A methionine in a surface loop of the target, peptide methionine sulfoxide reductase MsrA, lies at the center of this binding site, with aspartates and an arginine close by. The binder is a 67-residue minibinder that lays two helices across it.

Target sequence: MSDTFDTAIFAGGCFWCMVKPFDTLPGIEKVISGYTGGFVENPTYEQVKNHETGHTEAVKIIYDPTVISYDQLVQIYWQQTDPTDAMGQFQDRGDNYRPVIFVKNEEQRRIATASREKLAASPLFTDPIVTQIEPVKPFYEAEARHQDFYKKNPERFAKEEAQGREAFVRDHWQSTTDNA

Starting binder: QRRFPETYREVQRKDEAAVERLLGIAQAVEEREGPAAALEYYRALRRSIRRESRPLLEEAEREERRQ

Predicted complex (target, then binder):
């Protein structure tokens, strides 16, 4: 039985969208939307979206490693993002939406790197995988209005997902993930 | 100009800023992973830019064929 939680940090576009499905999985204590990877302390949402900070929108996942592994979280991350898109994700364009796995130690780096190599070798994507694997930097929680957005604003969220992410996930993953 | 010229100019300025930031990230990729990885990242940026323009062109062409 684990008496400590571990953390994983992923950037994959709009952090409203990146909370799902992680927050519904066994072993997930909390999913926090925030900003990381940049050079400005305590950034505002406006600064980040105006490309002034170097930060991504990201999620920090607090999880029980005896229930769900880091490698399993990385597999789910691949299923939620376009790993061939360096300029953003789906309808969300810019450096603040770039895909990144932020790794806190050598173990996470090794697992994430091996997972990216396996994805690159698969037939799922014809373009090169460009998701970056970077060391963690300070993580700044986004304001409360951005947390759990899909639960607070289900109709608006449904419109945002229809703009590309759900279709992309279905087209690349549903036939190969129907046993998950 | 379009129906919303101030909005168009604002979007254009933000797009340019985002591209400048992403070019800086490509430089960081070179420092971190070497020139081959940076080249792949840079090609992905160019591919993404063309992808955003292409759907609008394809839609315009489809509409012209219907005429």
């Amino acid at each position: 039985m684990s008496d400590t939680f571990d953390t994983a940090i992923f950037a994959g576009g709009c952090f409203w969208c990146m909370v799902k499905p992680f927050d519904t999985l066994p072993g997930i204590e909390k999913v926090i939307s925030g900003y990381t990877g940049g050079f400005v302390e305590n950034p505002t949402y406006e600064q980040v979206k105006n490309h002034e900070t170097g930060h991504t929108e990201a999620v920090k996942i607090i999880y029980d490693p005896t229930v769900i592994s880091y490698d399993q979280l990385v597999q789910i991350y691949w299923q939620q993002t376009d790993p061939t898109d360096a300029m953003g994700q789906f309808q969300d364009r810019g450096d603040n939406y770039r895909p990144v796995i932020f790794v806190k130690n050598e173990e996470q780096r090794r697992i994430a790197t091996a997972s990216r190599e396996k994805l690159a070798a698969s037939p799922l994507f014809t373009d090169p995988i460009v998701t970056q694997i970077e060391p963690v930097k300070p993580f700044y929680e986004a304001e409360a209005r951005h947390q759990d957005f899909y639960k607070k604003n289900p109709e608006r969220f449904a419109k945002e997902e229809a703009q590309g992410r759900e279709a992309f996930v279905r087209d690349h993953w549903q036939s190969t993930t129907d046993n998950a | 100009q379009r129906r919303f010229p101030e909005t168009y100019r604002e979007v254009q300025r933000k797009d340019e800023a985002a591209v400048e930031r992403l070019l800086g990230i490509a430089q960081a990729v070179e420092e971190r992973e070497g020139p081959a990885a940076a080249l792949e990242y840079y090609r992905a940026l160019r591919r993404s830019i063309r992808r955003e323009s292409r759907p609008l062109l394809e839609e315009a062409e489809r509409e012209e064929r219907r005429q």

Each step makes one or more swaps in the best design so far, called the reference. All structures and binding outcomes here are computer predictions, not measurements.

Step 1 is R21Q/A36E/S48F. In helix 1, binder Arg21 rests against target Phe39 and Asp95 and hydrogen-bonds to the His51 backbone. In helix 2, Ala36 has no lasting contact, while Ser48 hydrogen-bonds to target Asp85 and touches the central methionine, Met87. The combination is computed to be strongly unfavorable, and no reliable bound structure emerges. A phenyl ring may crowd the serine's polar niche, though the loss of Arg21 could also matter.

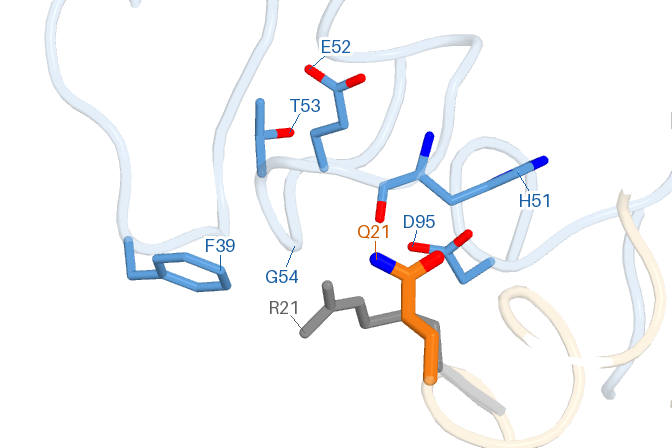
R21Q laid onto the earlier pose near target Phe39, His51 and Asp95, with the old side chain gray, the new one orange and target residues blue. Dashes in these pictures mark polar contacts in a single prediction; some don't hold up in repeat predictions, and the text doesn't count them.

Step 2, L22A, shortens a helix 1 leucine that lies against target Met87 and Asp95. It is computed to be unfavorable, leaving the binder's placement uncertain. In this version of the binder, the leucine probably supplies packing that a methyl group cannot replace.

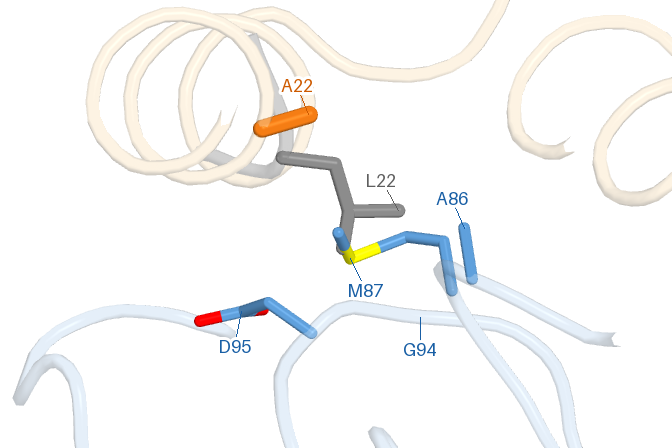
L22A beside target Ala86, Met87 and Asp95.

In step 3, E52L replaces a helix 2 glutamate that forms a salt bridge with target Arg93. The swap is computed to be about neutral, so the reference stays. Leu52 settles against target Met87 instead, suggesting that a nonpolar contact roughly repays the lost charge pair.

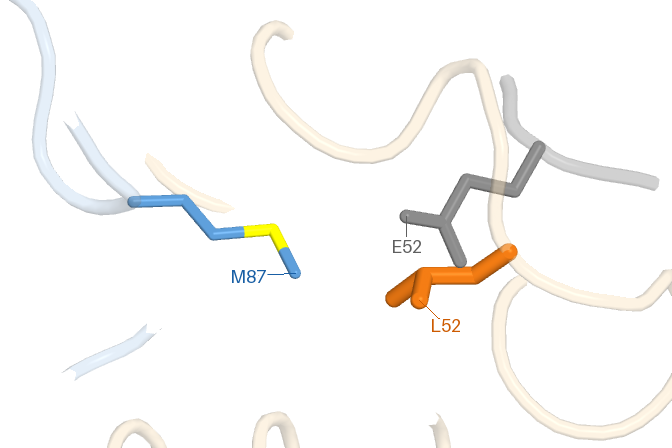
E52L near target Met87, with the old binder laid onto the new pose.

Step 4 combines I25L/E40R/R47L. Binder Ile25 touches target Arg98, and binder Glu40 touches target Pro128. Binder Arg47 pairs with target Asp127 and hydrogen-bonds to the Thr84 backbone. Together the swaps are computed to be unfavorable, with no dependable binding arrangement. Leucine cannot make the arginine's polar bonds, a plausible cost that cannot be separated from the other changes.

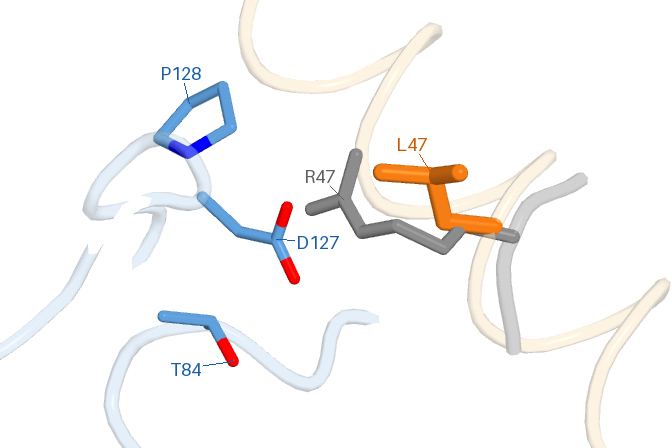
R47L with target Thr84, Asp127 and Pro128.

Step 5, V19E, changes a helix 1 valine that only grazes target Met87. The change is computed to be unfavorable, and the binder has no well-defined position. So faint a contact explains little, although a carboxylate may be poorly tolerated near the nonpolar methionine.

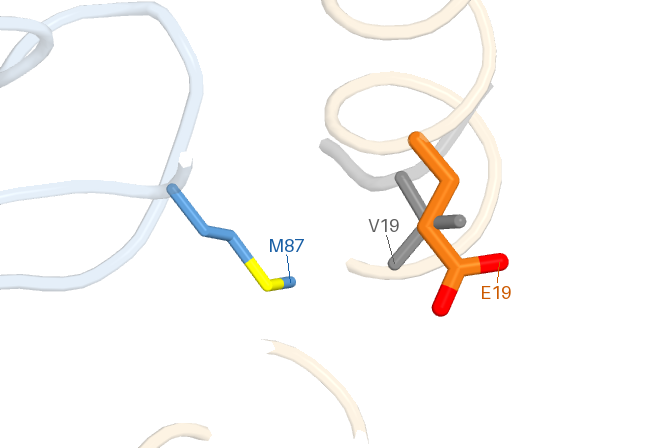
V19E next to target Met87.

Step 6 is E52Y, again replacing the binder glutamate paired with target Arg93. This swap is computed to be favorable and enters the reference. Tyr52 lies against target Phe90 and Arg93. Its broad ring probably suits both the aromatic neighbor and the arginine's flat guanidinium group, neither of which leucine engaged in step 3.

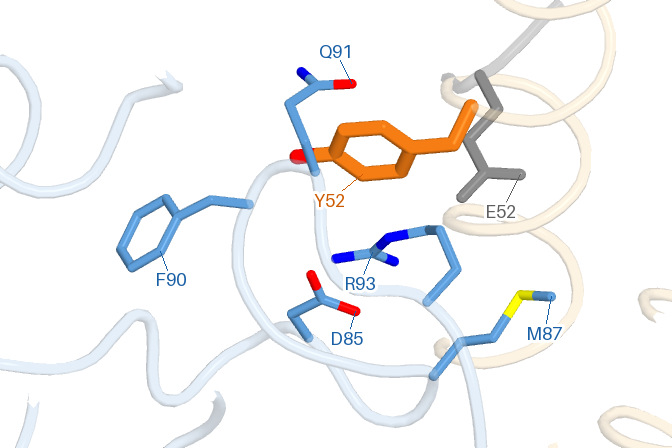
E52Y among target Met87, Phe90 and Arg93.

Step 7 makes K14L/Y41F/L45G. Binder Lys14 brushes target His51. In helix 2, Tyr41 sits against target Ala86 and Gln132, and Leu45 against target Ala86 and Met87. The set is computed to be favorable, and all three swaps are carried forward.

Leu14 makes no lasting contact, Phe41 keeps the tyrosine's partners, and Gly45 only skims those of the leucine. The binder also shifts. Its Arg21 leaves target Phe39 to lie on His51 and form a salt bridge with Asp95, and its Ser48 gains a hydrogen bond to the target's Met87 backbone. Binder Ala17 and Ala18 part from His51. Glycine usually destabilizes a helix, but less bulk here may let the binder seat differently on the loop. No single swap can be given the credit.

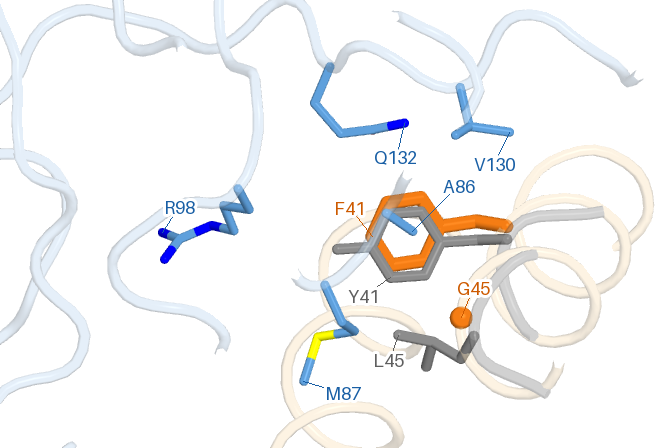
Y41F and L45G facing target Ala86, Met87 and Gln132.

Step 8 is R21T/L22V/R47N. Binder Arg21 now engages target His51 and Asp95, binder Leu22 touches target Met87, and binder Arg47 just reaches target Asp127 and Pro128. The result is computed to be strongly unfavorable. Thr21 touches Met87 and Asp95 without a salt bridge, Val22 stays on Met87, and Asn47 has no steady partner.

The binder moves, bringing its Ala18, Ile25 and Ala44 onto target Met87, Gln132 and Pro128, respectively. Meanwhile its Val29 leaves Gln132 and its Arg32 loses a salt bridge to target Glu134. The added packing apparently does not make up for the lost charge pairs along helix 1.

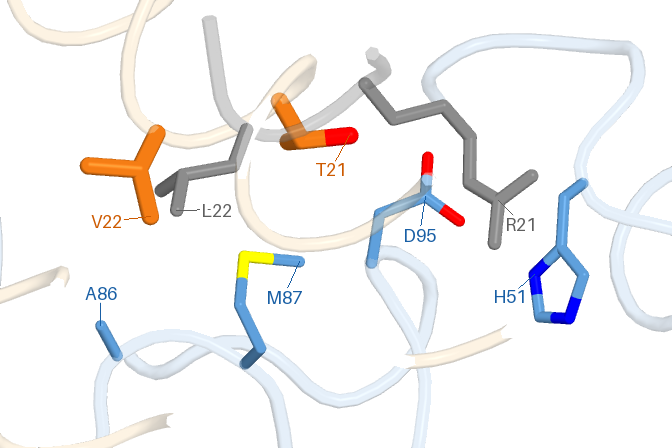
R21T and L22V near target His51, Met87 and Asp95.

In step 9, S48R replaces the binder serine that touches target Met87 and hydrogen-bonds to its backbone, as well as to target Asp85 and Arg93. Arginine here is computed to be strongly unfavorable, and the complex cannot be modelled with confidence. The long cation likely lacks room and may be repelled by Arg93.

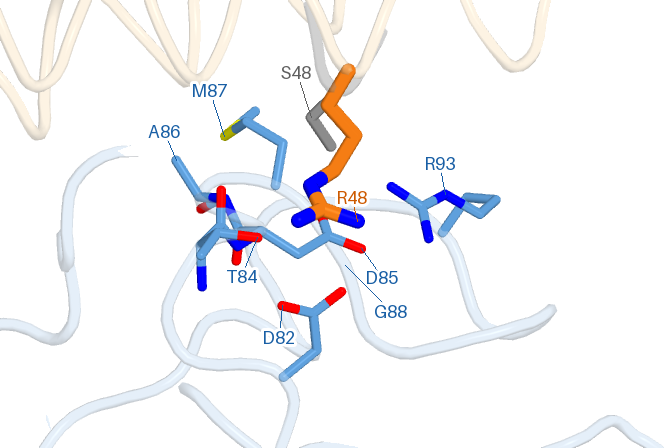
S48R laid onto the earlier pose, among target Asp85, Met87 and Arg93.

Step 10 is F41Y/G45L/Y52G. Binder Phe41 contacts target Ala86 and Gln132, binder Gly45 skims Ala86 and Met87, and binder Tyr52 rests on target Arg93. The trio is computed to be strongly unfavorable, with no settled placement. It undoes two swaps from step 7 and strips the side chain from position 52, so renewed bulk over the loop and lost packing on Arg93 may both contribute.

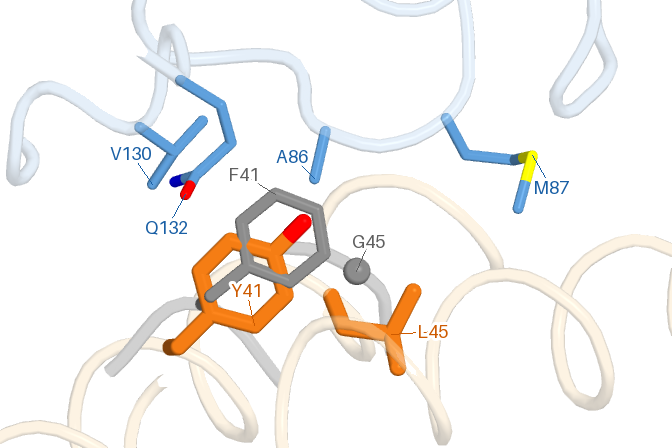
F41Y and G45L opposite target Ala86, Met87, Val130 and Gln132.

Step 11, F41N/R51H/Y52Q, alters the same two aromatic residues, along with binder Arg51, which forms a salt bridge with target Asp82. These swaps are computed to be strongly unfavorable and give no trustworthy structure of the complex. Small polar amides are probably poor substitutes for the rings, and a mostly uncharged histidine is unlikely to keep the salt bridge.

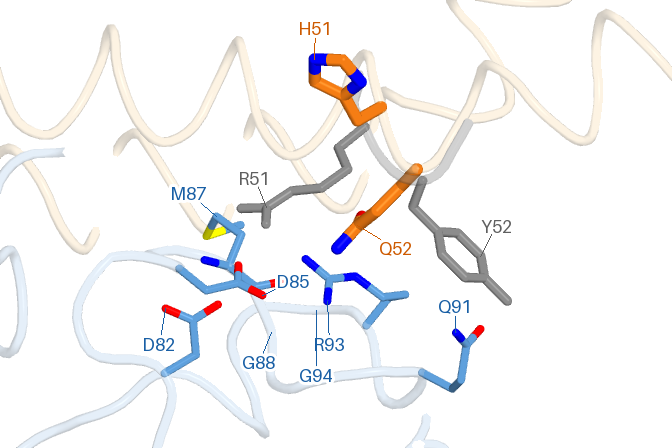
R51H and Y52Q laid onto the earlier pose, near target Asp82, Asp85 and Arg93.

Step 12, S48P, returns to the binder serine bonded to target Asp85, Met87 and Arg93. Proline is computed to be unfavorable. The binder shifts, Pro48 holds no steady contact, and neighboring Ile49 comes off target Met87. Proline lacks a hydroxyl and tends to kink helices, either of which could account for this.

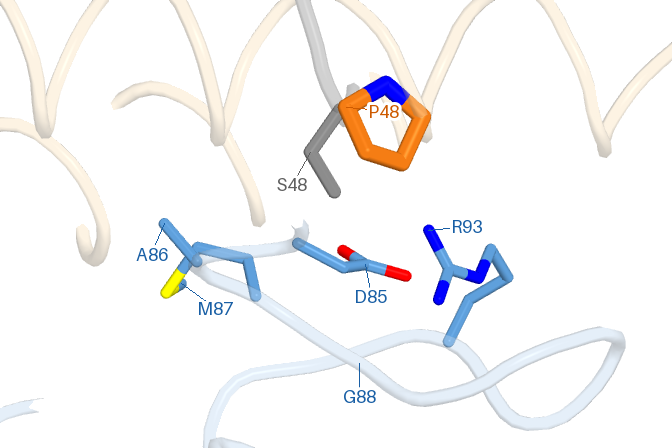
S48P beside target Asp85, Met87 and Arg93.

Step 13 applies Y52L to the binder tyrosine lying on target Arg93. The effect is computed to be roughly neutral, and the reference keeps tyrosine. Leu52 also rests on Arg93. Tyrosine no longer contacts target Phe90 in this reference, which may be why an aliphatic side chain now does about as well.

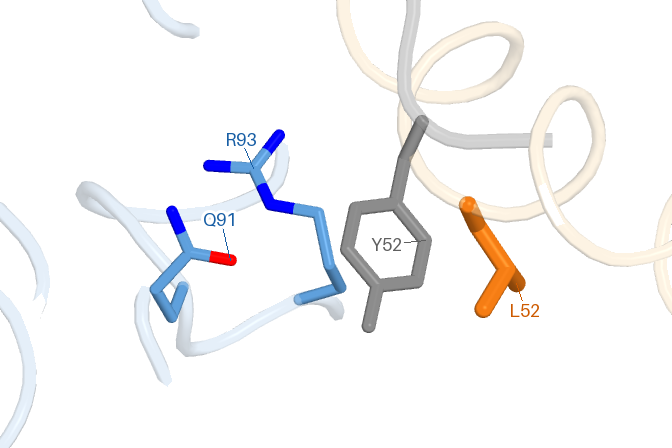
Y52L with target Gln91 and Arg93.

Step 14 is A18M/E33K/E40I. Binder Ala18 lightly touches target Met87, binder Glu33 forms a salt bridge with target Arg116, and binder Glu40 lies against target Pro128. This set is computed to be strongly unfavorable, and its binding geometry is unresolved. Lysine would turn attraction to Arg116 into repulsion, but the bulkier methionine or the isoleucine could share the blame.

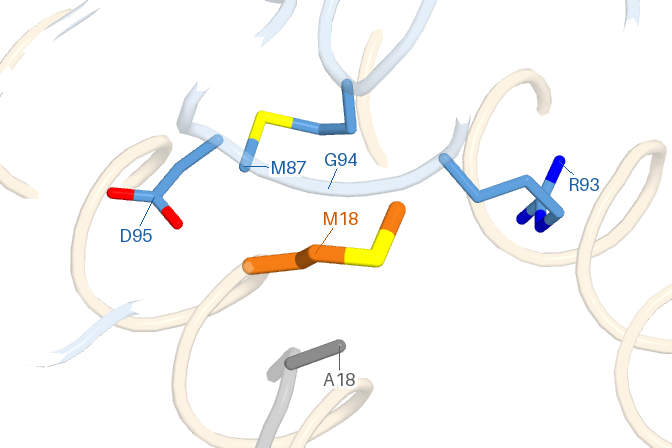
A18M near target Met87, Arg93 and Asp95.

Step 15 makes L22A/S53F/R54E. Binder Leu22 touches target Met87, while Ser53 and Arg54 in helix 2 have no lasting target contact. The combination is computed to be favorable and becomes the reference. Ala22 still reaches Met87, Phe53 and Glu54 have no steady partners, and binder Arg51 loses its salt bridge to target Asp82. These contacts do not explain the gain. L22A alone was unfavorable in step 2, so either the intervening changes make alanine acceptable or its companion swaps outweigh its cost.

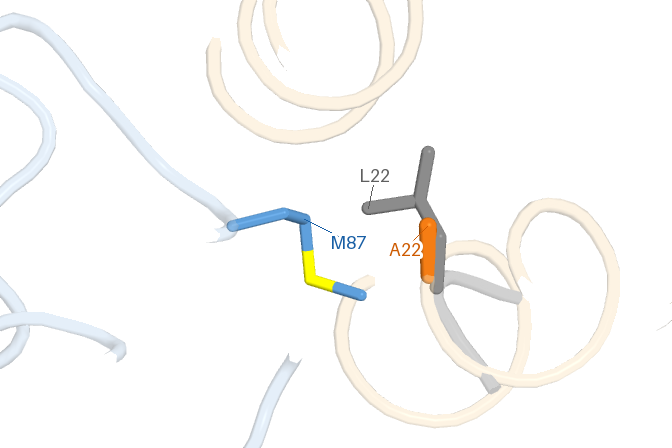
L22A against target Met87.

Step 16, S48D, changes the binder serine that still hydrogen-bonds to target Asp85 and Arg93 and touches Met87. Aspartate is computed to be strongly unfavorable, with no convincing bound arrangement. It cannot donate a hydrogen bond as serine does, and its charge probably clashes with Asp85.

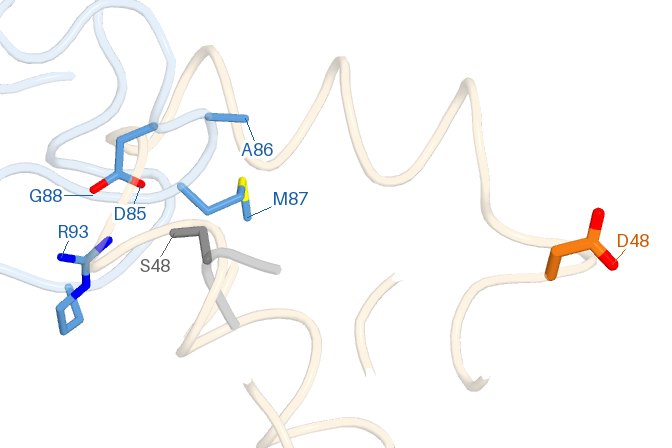
S48D laid onto the earlier pose, by target Asp85, Met87 and Arg93.

The best design is the reference from step 15. It carries K14L/L22A/Y41F/L45G/E52Y/S53F/R54E and is predicted to bind far better than the starting binder, with a confidently modelled interface.

Final binder: QRRFPETYREVQRLDEAAVERALGIAQAVEEREGPAAALEFYRAGRRSIRRYFEPLLEEAEREERRQ

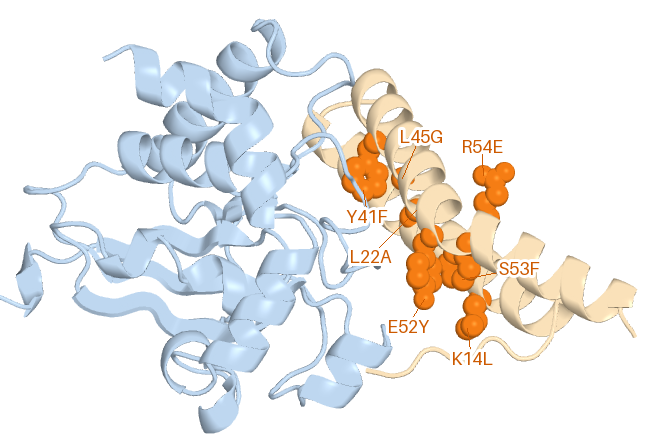
The final complex, with the target pale blue, the binder pale orange and side chains that differ from the start as orange spheres.

Against this target, the predictions favor compact nonpolar packing around Met87, supplied by binder Ala22, Ile25 and Ile49. They also favor a small hydrogen-bonding residue, binder Ser48, next to target Asp85 and Arg93. Along helix 2, they favor phenylalanine at position 41, facing target Ala86 and Gln132, together with glycine at 45, although these were only changed in groups. Position 52 does well with a side chain that can lie on Arg93, either tyrosine or, in the later pose, leucine.

Around this core, the favored design pairs binder Arg21, Arg32 and Glu33 with target Asp95, Glu134 and Arg116, respectively. Variants that give up these salt bridges fare much worse, though always with several swaps at once. The predictions also disfavor arginine, aspartate or proline at binder position 48, glutamate at 19, and combinations that trade the rings at 41 and 52 for small or polar residues.